# Reshaping a minibinder against NT5C

The target is 5' nucleotidase, deoxy (pyrimidine), type C protein (NT5C) from Prevotella ruminicola.

Target sequence: MGKKEFNMDRYLFLDFDGVLNTGKYAKQMAQEGIDPFDEFGAMFDPEAIANLEHIVEQTECKIILSTTWRNEGIMRMRELWKGRSLPGEIFSMTPILLSTSFQDAMNGEMMGMPLREAKALEINAWLYQNAGKDYRYVILDDEDYFFPKQQEHLVLTDEKEGLAEQKAQKAIWILNS

Starting binder: GMTEAEKTHIDLLIFAESELLGVYADRNKFSPEKREKKREAVEKLEGAKGSTPEVIAKIVKEFLRSVA

Folding the sequences together gives this model.
Amino acid sequence: MGKKEFNMDRYLFLDFDGVLNTGKYAKQMAQEGIDPFDEFGAMFDPEAIANLEHIVEQTECKIILSTTWRNEGIMRMRELWKGRSLPGEIFSMTPILLSTSFQDAMNGEMMGMPLREAKALEINAWLYQNAGKDYRYVILDDEDYFFPKQQEHLVLTDEKEGLAEQKAQKAIWILNS
Amino acid sequence: GMTEAEKTHIDLLIFAESELLGVYADRNKFSPEKREKKREAVEKLEGAKGSTPEVIAKIVKEFLRSVA
């Protein structure tokens, strides 16, 4: 029996844009005359979904949504997962921290610069509220606005390719190490 | 009194503001004097549990003024 079965929570913080939906697949759909949207939004790349399934199978990770799609609410996200027959289950989502007093003051004082680290902050907030003593986590995102201490947890995708096989292998390595 | 949702929101806001003060201090390479001001502001934020967003905003604005 593997040791990973007994005592380690493994969290996958999952973005959609540039991770599950990809420039490669959007181009393919356009060339084939296929509608790139359904009632939920942009269609996901089947290769990215197969690789997500592989991560879930190899790690038994809990999926925590970090995507802006989560603004629709967790019930809508679970409808998406079921409706598109996506792998694993949506365990949770990060809190939505779009504005803070610091950010509002800086925007008013410093020419309205947005908080680029919003996802980084939201992930740390989720871990603060929910993680126990022993856990591992990975972040799947196509943009690197993450804090220095999060860098060893980041699997950065190319938005054209998304969650390619090599990226999935890196995520598995992070979650199982 | 405050609902559980409001209490959770205030706790998250305090956490978020404290993190951002740290990011700001690091980006601006705060002197030891300014890092002490940041520490004091974080302490005030931690003491503001159960307060209002306005109290938290005042703490943040006073901090930003003090390190300008």
């Amino acid at each position: 029996m593997g040791k990973k079965e007994f005592n380690m929570d493994r969290y996958l913080f999952l973005d959609f844009d540039g991770v599950l939906n990809t420039g490669k697949y959007a181009k393919q759909m356009a060339q084939e005359g296929i509608d790139p949207f359904d009632e939920f939004g942009a269609m996901f790349d089947p290769e990215a979904i197969a690789n997500l399934e592989h991560i879930v199978e190899q790690t038994e990770c809990k999926i925590i949504l970090s995507t802006t799609w989560r603004n629709e609410g967790i019930m809508r996200m679970r409808e998406l997962w079921k409706g598109r027959s996506l792998p694993g289950e949506i365990f949770s989502m990060t809190p939505i921290l779009l504005s803070t007093s610091f950010q509002d003051a800086m925007n008013g004082e410093m020419m309205g610069m947005p908080l680029r680290e919003a996802k980084a902050l939201e992930i740390n907030a989720w871990l603060y509220q929910n993680a126990g003593k022993d856990y591992r986590y990975v972040i799947l995102d196509d943009e690197d606005y993450f804090f220095p201490k999060q860098q060893e947890h980041l699997v950065l995708t190319d938005e054209k390719e998304g969650l390619a096989e090599q990226k999935a292998q890196k995520a598995i390595w992070i979650l199982n190490s | 009194g405050m609902t559980e949702a409001e209490k959770t929101h205030i706790d998250l806001l305090i956490f978020a503001e404290s993190e951002l003060l740290g990011v700001y201090a690091d980006r601006n390479k705060f002197s030891p004097e300014k890092r002490e001001k940041k520490r004091e502001a974080v302490e005030k934020l931690e003491g503001a549990k159960g307060s209002t967003p306005e109290v938290i905003a005042k703490i943040v604005k006073e901090f930003l003024r003090s390190v300008a």

The structures and effects described here were computed with a structural model, so they are plausible predictions that no experiment has checked.

## Helices 1 and 3 against the target

The first trial combined Tyr24Leu and Leu64Tyr in the binder, and the pair was expected to reduce affinity sharply. Tyr24 in helix 1 and Leu64 in helix 3 had both rested against the target's Phe102 and Met106. The variant could not be placed reliably, so its contacts are unknown. Exchanging a ring and a branched side chain may have spoiled their shared fit.

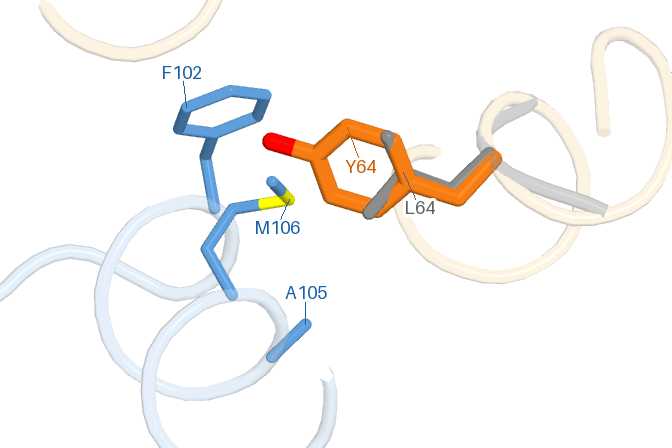
Leu64Tyr, laid onto the earlier design's pose near Phe102, Ala105 and Met106, with the old side chain in gray, the new one in orange and target residues in blue. Throughout, dashed lines are the polar contacts of just the one model drawn; the text follows the consensus of the predictions, so the two can differ.

Trial 2 paired Pro53Glu with Leu64Phe, and the modelled interaction got weaker. Pro53, in helix 3, had made no lasting contact with the target, and the variant's pose was again uncertain. A ring at position 64 may have been too bulky, though neither trial tested one alone.

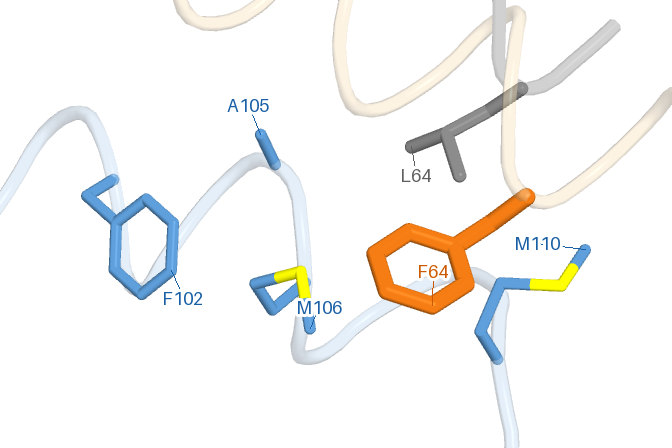
Leu64Phe beside the target's Phe102, Ala105, Met106 and Met110.

Phe15Val, in trial 3, was expected to hurt badly. The ring on helix 1 had lain across the target's Asn124, Ala125 and Tyr128, and without it no dependable pose emerged. Valine was probably too short to cover that surface.

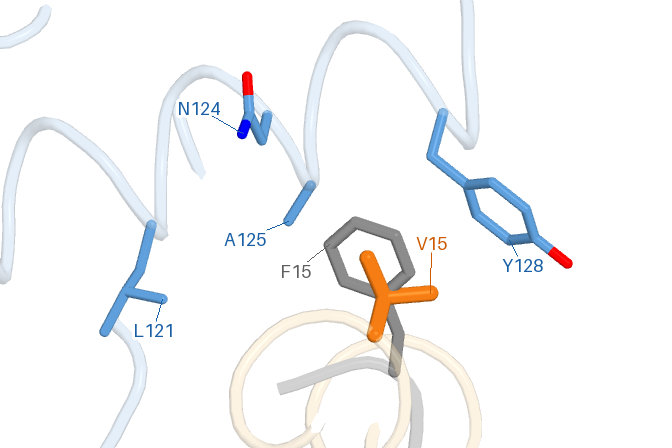
Phe15Val with the target's Leu121, Asn124, Ala125 and Tyr128.

Trial 4 brought Glu19Tyr and Leu64Arg, which together were expected to reduce affinity. Tyr19 kept the glutamate's contact with the target's Leu121 and its hydrogen bond to Asn124, and also reached Phe147. Arg64, however, left the target's Phe102 and Met106 for Met110. The binder shifted, and its Glu17 and Leu20 lost contacts with Phe102, which may have outweighed the gains.

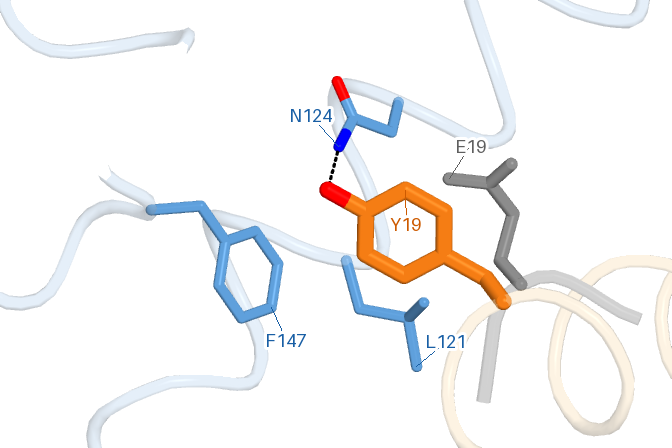
Glu19Tyr among the target's Leu121, Asn124 and Phe147.

## The middle of helix 1 and the Phe102 patch

With Leu20Trp in trial 5, the modelled interaction got stronger. Leucine had touched the target's Thr100, Phe102, Leu115 and Leu121. Tryptophan kept Leu121, settled against Gly112 and formed a hydrogen bond to that glycine's backbone. Its broad ring, with an NH that leucine lacks, seems to have suited this partly polar site. The binder moved, drawing its Glu17 away from the target's Thr100 and Ser101, and this variant became the best design so far.

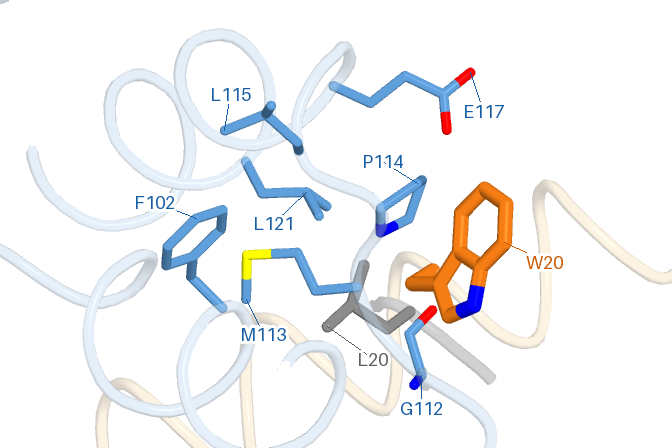
Leu20Trp with the target's Phe102, Gly112, Met113, Glu117 and Leu121.

Trial 6 added Glu17Leu, which was expected to enhance affinity. By then the glutamate only grazed the target's Ser101 and Met113, whereas leucine sat against Phe102. Replacing a poorly partnered charge with a hydrophobic group probably suited that ring. The pose shifted again, bringing the binder's Pro53 and Ala57 onto Phe102, and Leu17 was carried forward with Trp20.

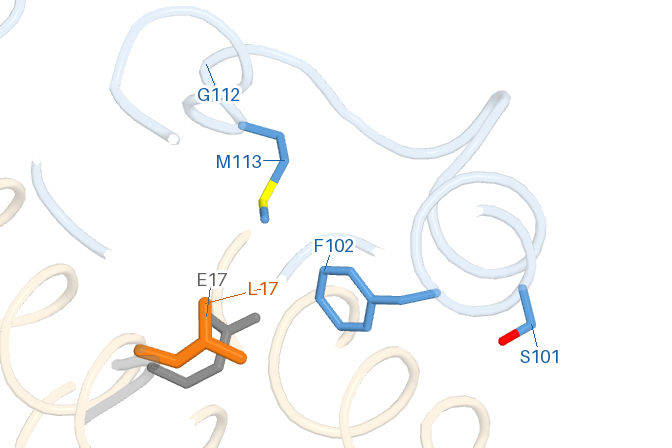
Glu17Leu near the target's Ser101, Phe102, Gly112 and Met113.

In trial 7, Phe15Met was expected to hurt. Methionine still reached the target's Ala125 and Tyr128 but missed Asn124, and the binder's Leu12 lost touch with Ala125. Alongside the valine result, this suggested that the site favored a broad, flat ring over other hydrophobic shapes.

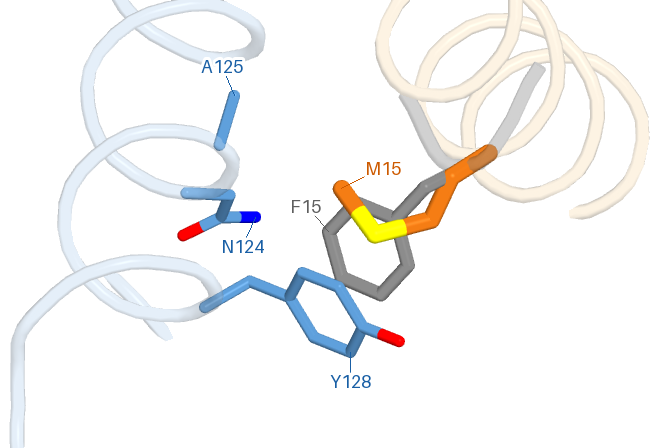
Phe15Met against the target's Asn124, Ala125 and Tyr128.

Glu54Tyr, in trial 8, left the modelled interaction about the same. The glutamate on helix 3 had brushed the target's Ser101 and Ala105, and tyrosine leaned more firmly on Ala105. A lone methyl group probably offered the ring little to bury, and Glu54 stayed.

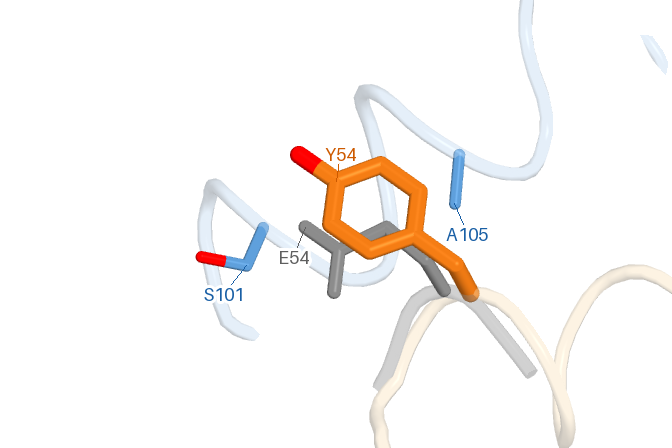
Glu54Tyr beside the target's Ser101 and Ala105.

## Along the target's Leu121 to Gln129 helix

Trial 9 made the swap Glu19Lys, and the modelled interaction got much weaker. Glutamate had formed a hydrogen bond with the target's Asn124, which lysine hardly reached. Like the earlier tyrosine, lysine removed a negative charge, and it also added a positive one. That may have mattered, since the lost bond seems too little to explain so large a drop.

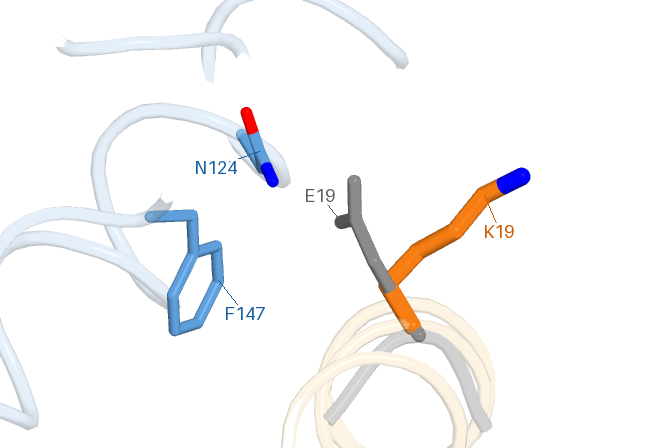
Glu19Lys with the target's Asn124 and Phe147.

Leu12Met followed in trial 10 and was expected to help. Methionine met the same target residues as leucine: Pro95, Ala125 and Gln129. The binder's Thr8 gained Gln129 and its Glu19 gained Leu121, while Ala16 eased off Leu121 and Trp20 lost a hydrogen bond it had by then formed with the target's Glu117. These trades do not clearly explain the gain, though an unbranched, flexible chain may have fitted more easily. Met12 joined the best design so far.

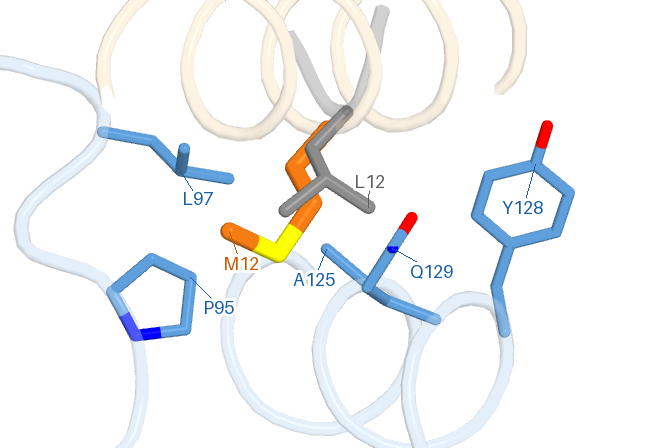
Leu12Met among the target's Pro95, Leu97, Ala125, Tyr128 and Gln129.

Together, Thr8His and His9Ile were expected to reduce affinity greatly in trial 11. His8 stayed against the target's Gln129, but Ile9 only skimmed Ile96 and Leu97, where His9 had sat snugly on Leu97. Further along helix 1, Phe15 and Glu19 lost contacts while Ala16 and Trp20 gained some. The helix may have seated less well, but neither swap can be singled out.

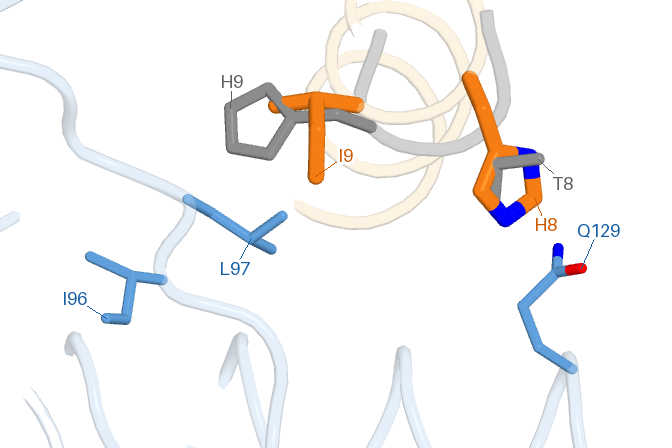
His9Ile and Thr8His with the target's Ile96, Leu97 and Gln129.

## Charged residues around the rim

The modelled interaction weakened with Lys61Tyr in trial 12. This helix 3 lysine had lain along the target's Met106 and Glu109 and formed a hydrogen bond to the backbone of Ala105. Tyrosine kept only a faint touch on Met106, and the binder's Arg65 lost its salt bridge to Glu109. The site appeared to prefer a long, flexible chain with a positive tip.

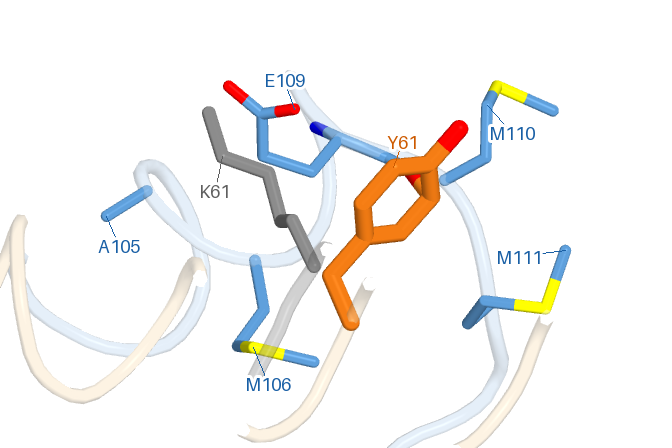
Lys61Tyr near the target's Ala105, Met106, Glu109, Met110 and Met111.

Trial 13 combined Arg27Lys and Arg65Met, a pair expected to hurt. Arg27, on helix 1, had been close to the like charge of the target's Arg116, while Lys27 formed a salt bridge with Glu117. Met65 gave up the salt bridge to the target's Glu109. That loss may have been the larger effect, though the swaps were not separated.

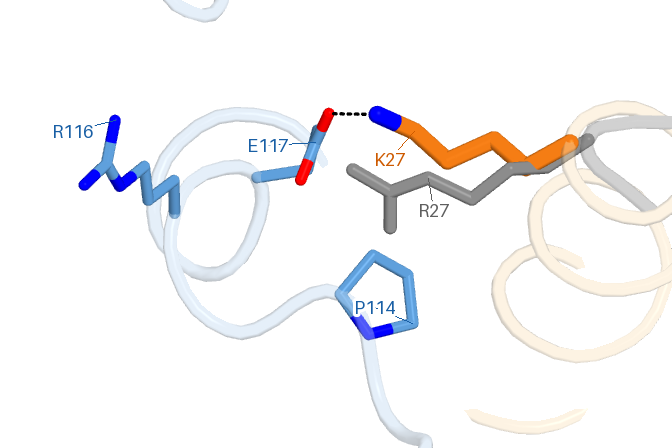
Arg27Lys beside the target's Pro114, Arg116 and Glu117.

Asp26Glu, in trial 14, was expected to reduce affinity. Neither side chain had a persistent target contact at this helix 1 position, and the binder's Arg27 merely moved away from the target's Arg116. The contacts do not account for the result.

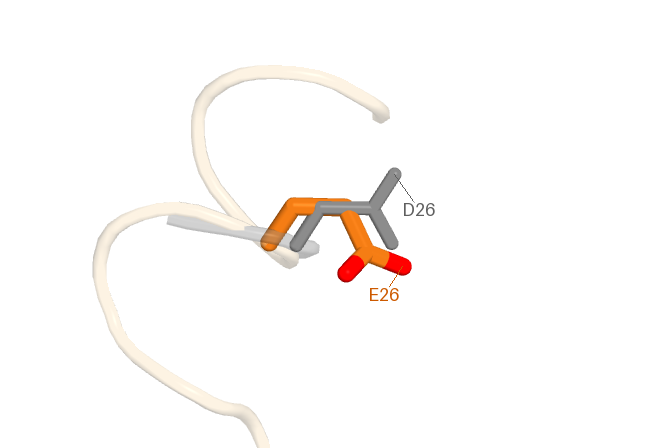
Asp26Glu, with no target residue close enough to be drawn.

## Between the helices and at their ends

In trial 15, Ala16Val made the modelled interaction far weaker. Alanine had only lightly touched the target's Leu97 and Leu121, while valine pressed on both and on Ala125, and the binder's Glu19 lost Leu121. The added contact may really have been crowding. Valine branches close to the backbone, which makes it awkward in a tight gap and less suited to a helix than alanine.

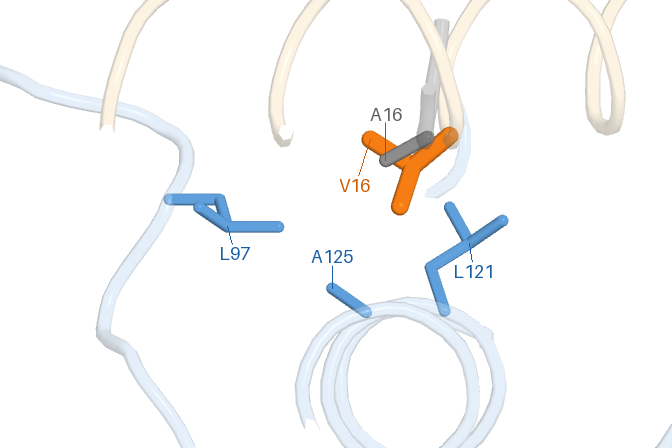
Ala16Val facing the target's Leu97, Leu121 and Ala125.

Lys49Ala was expected to hurt in trial 16. This loop lysine had just brushed the target's Tyr128, and alanine fell short of it. The binder's Glu19 lost the target's Leu121 and Phe147, while Ala16 and Trp20 gained contacts. No clear cause emerged from these changes.

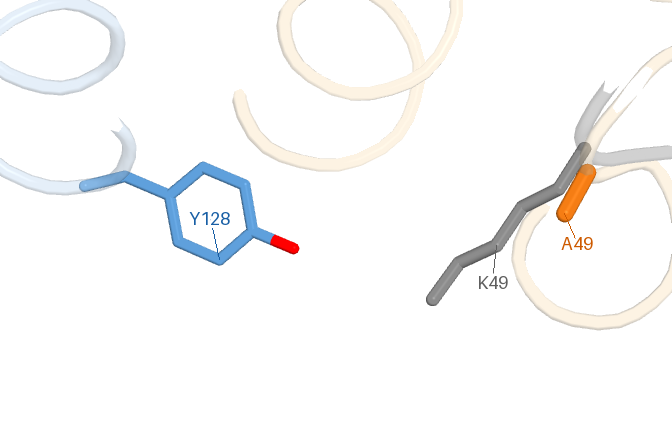
Lys49Ala near the target's Tyr128.

Thr8Ile and Glu43Lys, in trial 17, were expected to leave affinity essentially unchanged. Isoleucine rested on the target's Gln129 as threonine had, and position 43, in helix 2, stayed clear of the target with either charge. Neither swap was kept.

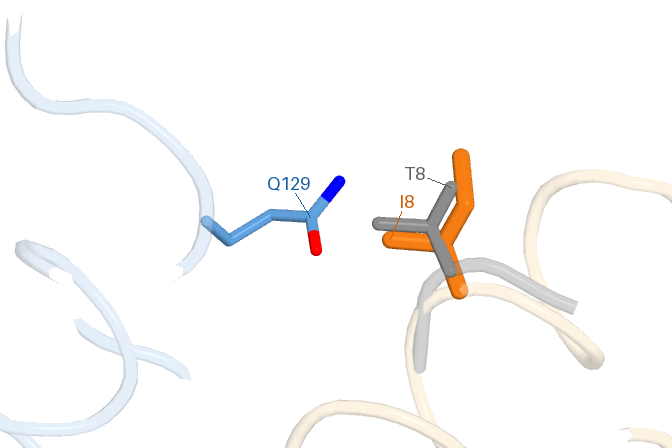
Thr8Ile beside the target's Gln129.

Trial 18 joined Ala16Gly with Pro53Glu, and the pair was expected to enhance affinity. Gly16 barely met the target's Leu121 and Ala125. Glu53 kept proline's contact with Phe102 and added hydrogen bonds to Ser101 and the Phe102 backbone. The binder's Trp20 regained its bond to the target's Glu117 and reached Phe147, while Glu19 lost its contacts, including Asn124.

Extra room at position 16 and new polar contacts at 53 could each have contributed. Pro53Glu had been part of a weaker variant in trial 2, but with a different partner and before position 53 had moved onto the target. This time both swaps were kept.

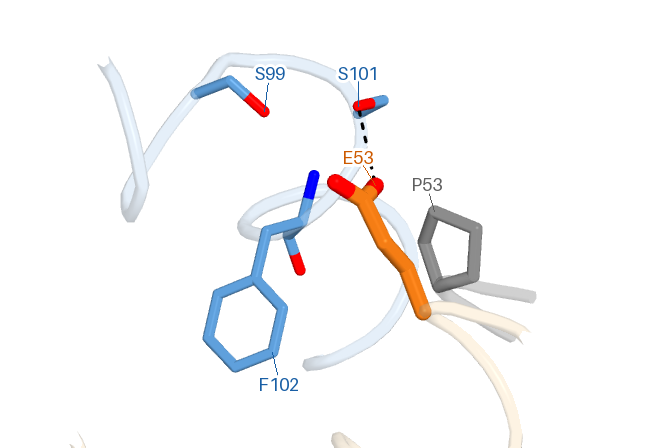
Pro53Glu with the target's Ser99, Ser101 and Phe102.

## What NT5C wants from a binder

The best design overall carried Leu12Met, Ala16Gly, Glu17Leu, Leu20Trp and Pro53Glu. Its interface was predicted with confidence, and its modelled interaction was far stronger than the starting design's.

Final binder: GMTEAEKTHIDMLIFGLSEWLGVYADRNKFSPEKREKKREAVEKLEGAKGSTEEVIAKIVKEFLRSVA

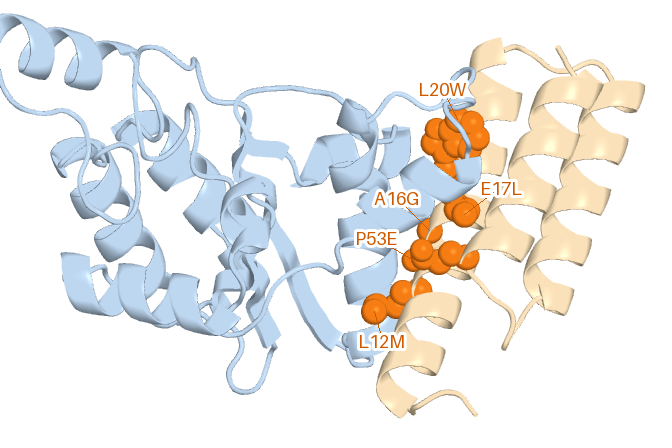
The whole final complex, with the target in pale blue, the binder in pale orange and side chains that differ from the start as orange spheres.

The predictions favor a largely hydrophobic face on binder helix 1. That means flexible methionine at 12 among the target's Pro95, Leu97, Ala125 and Gln129, phenylalanine at 15 across Asn124, Ala125 and Tyr128, and leucines at 13 and 17 against Phe102. Tryptophan suits position 20, covering the target's Gly112, Met113 and Phe147 while donating a hydrogen bond to Glu117. Position 16 appears to need a very small residue.

On helix 3, the favored design set Ala57 and Val60 against the hydrophobic patch around the target's Met106, with polar partners on either side. Binder Glu53 bonded to Ser101 and the Phe102 backbone, while Lys61 and Arg65 offered positive charge near Glu109. On helix 1, Arg27 similarly paired with the target's Glu117.

The predictions argue against valine at binder position 16, valine or methionine at 15, lysine at 19 and tyrosine at 61. Replacing Leu64, His9 or Arg65 also looks risky, although each was only changed alongside another swap. Added contact was not enough by itself, and the modelled gains seemed to depend on matching each side chain's shape and polarity to its patch of the target.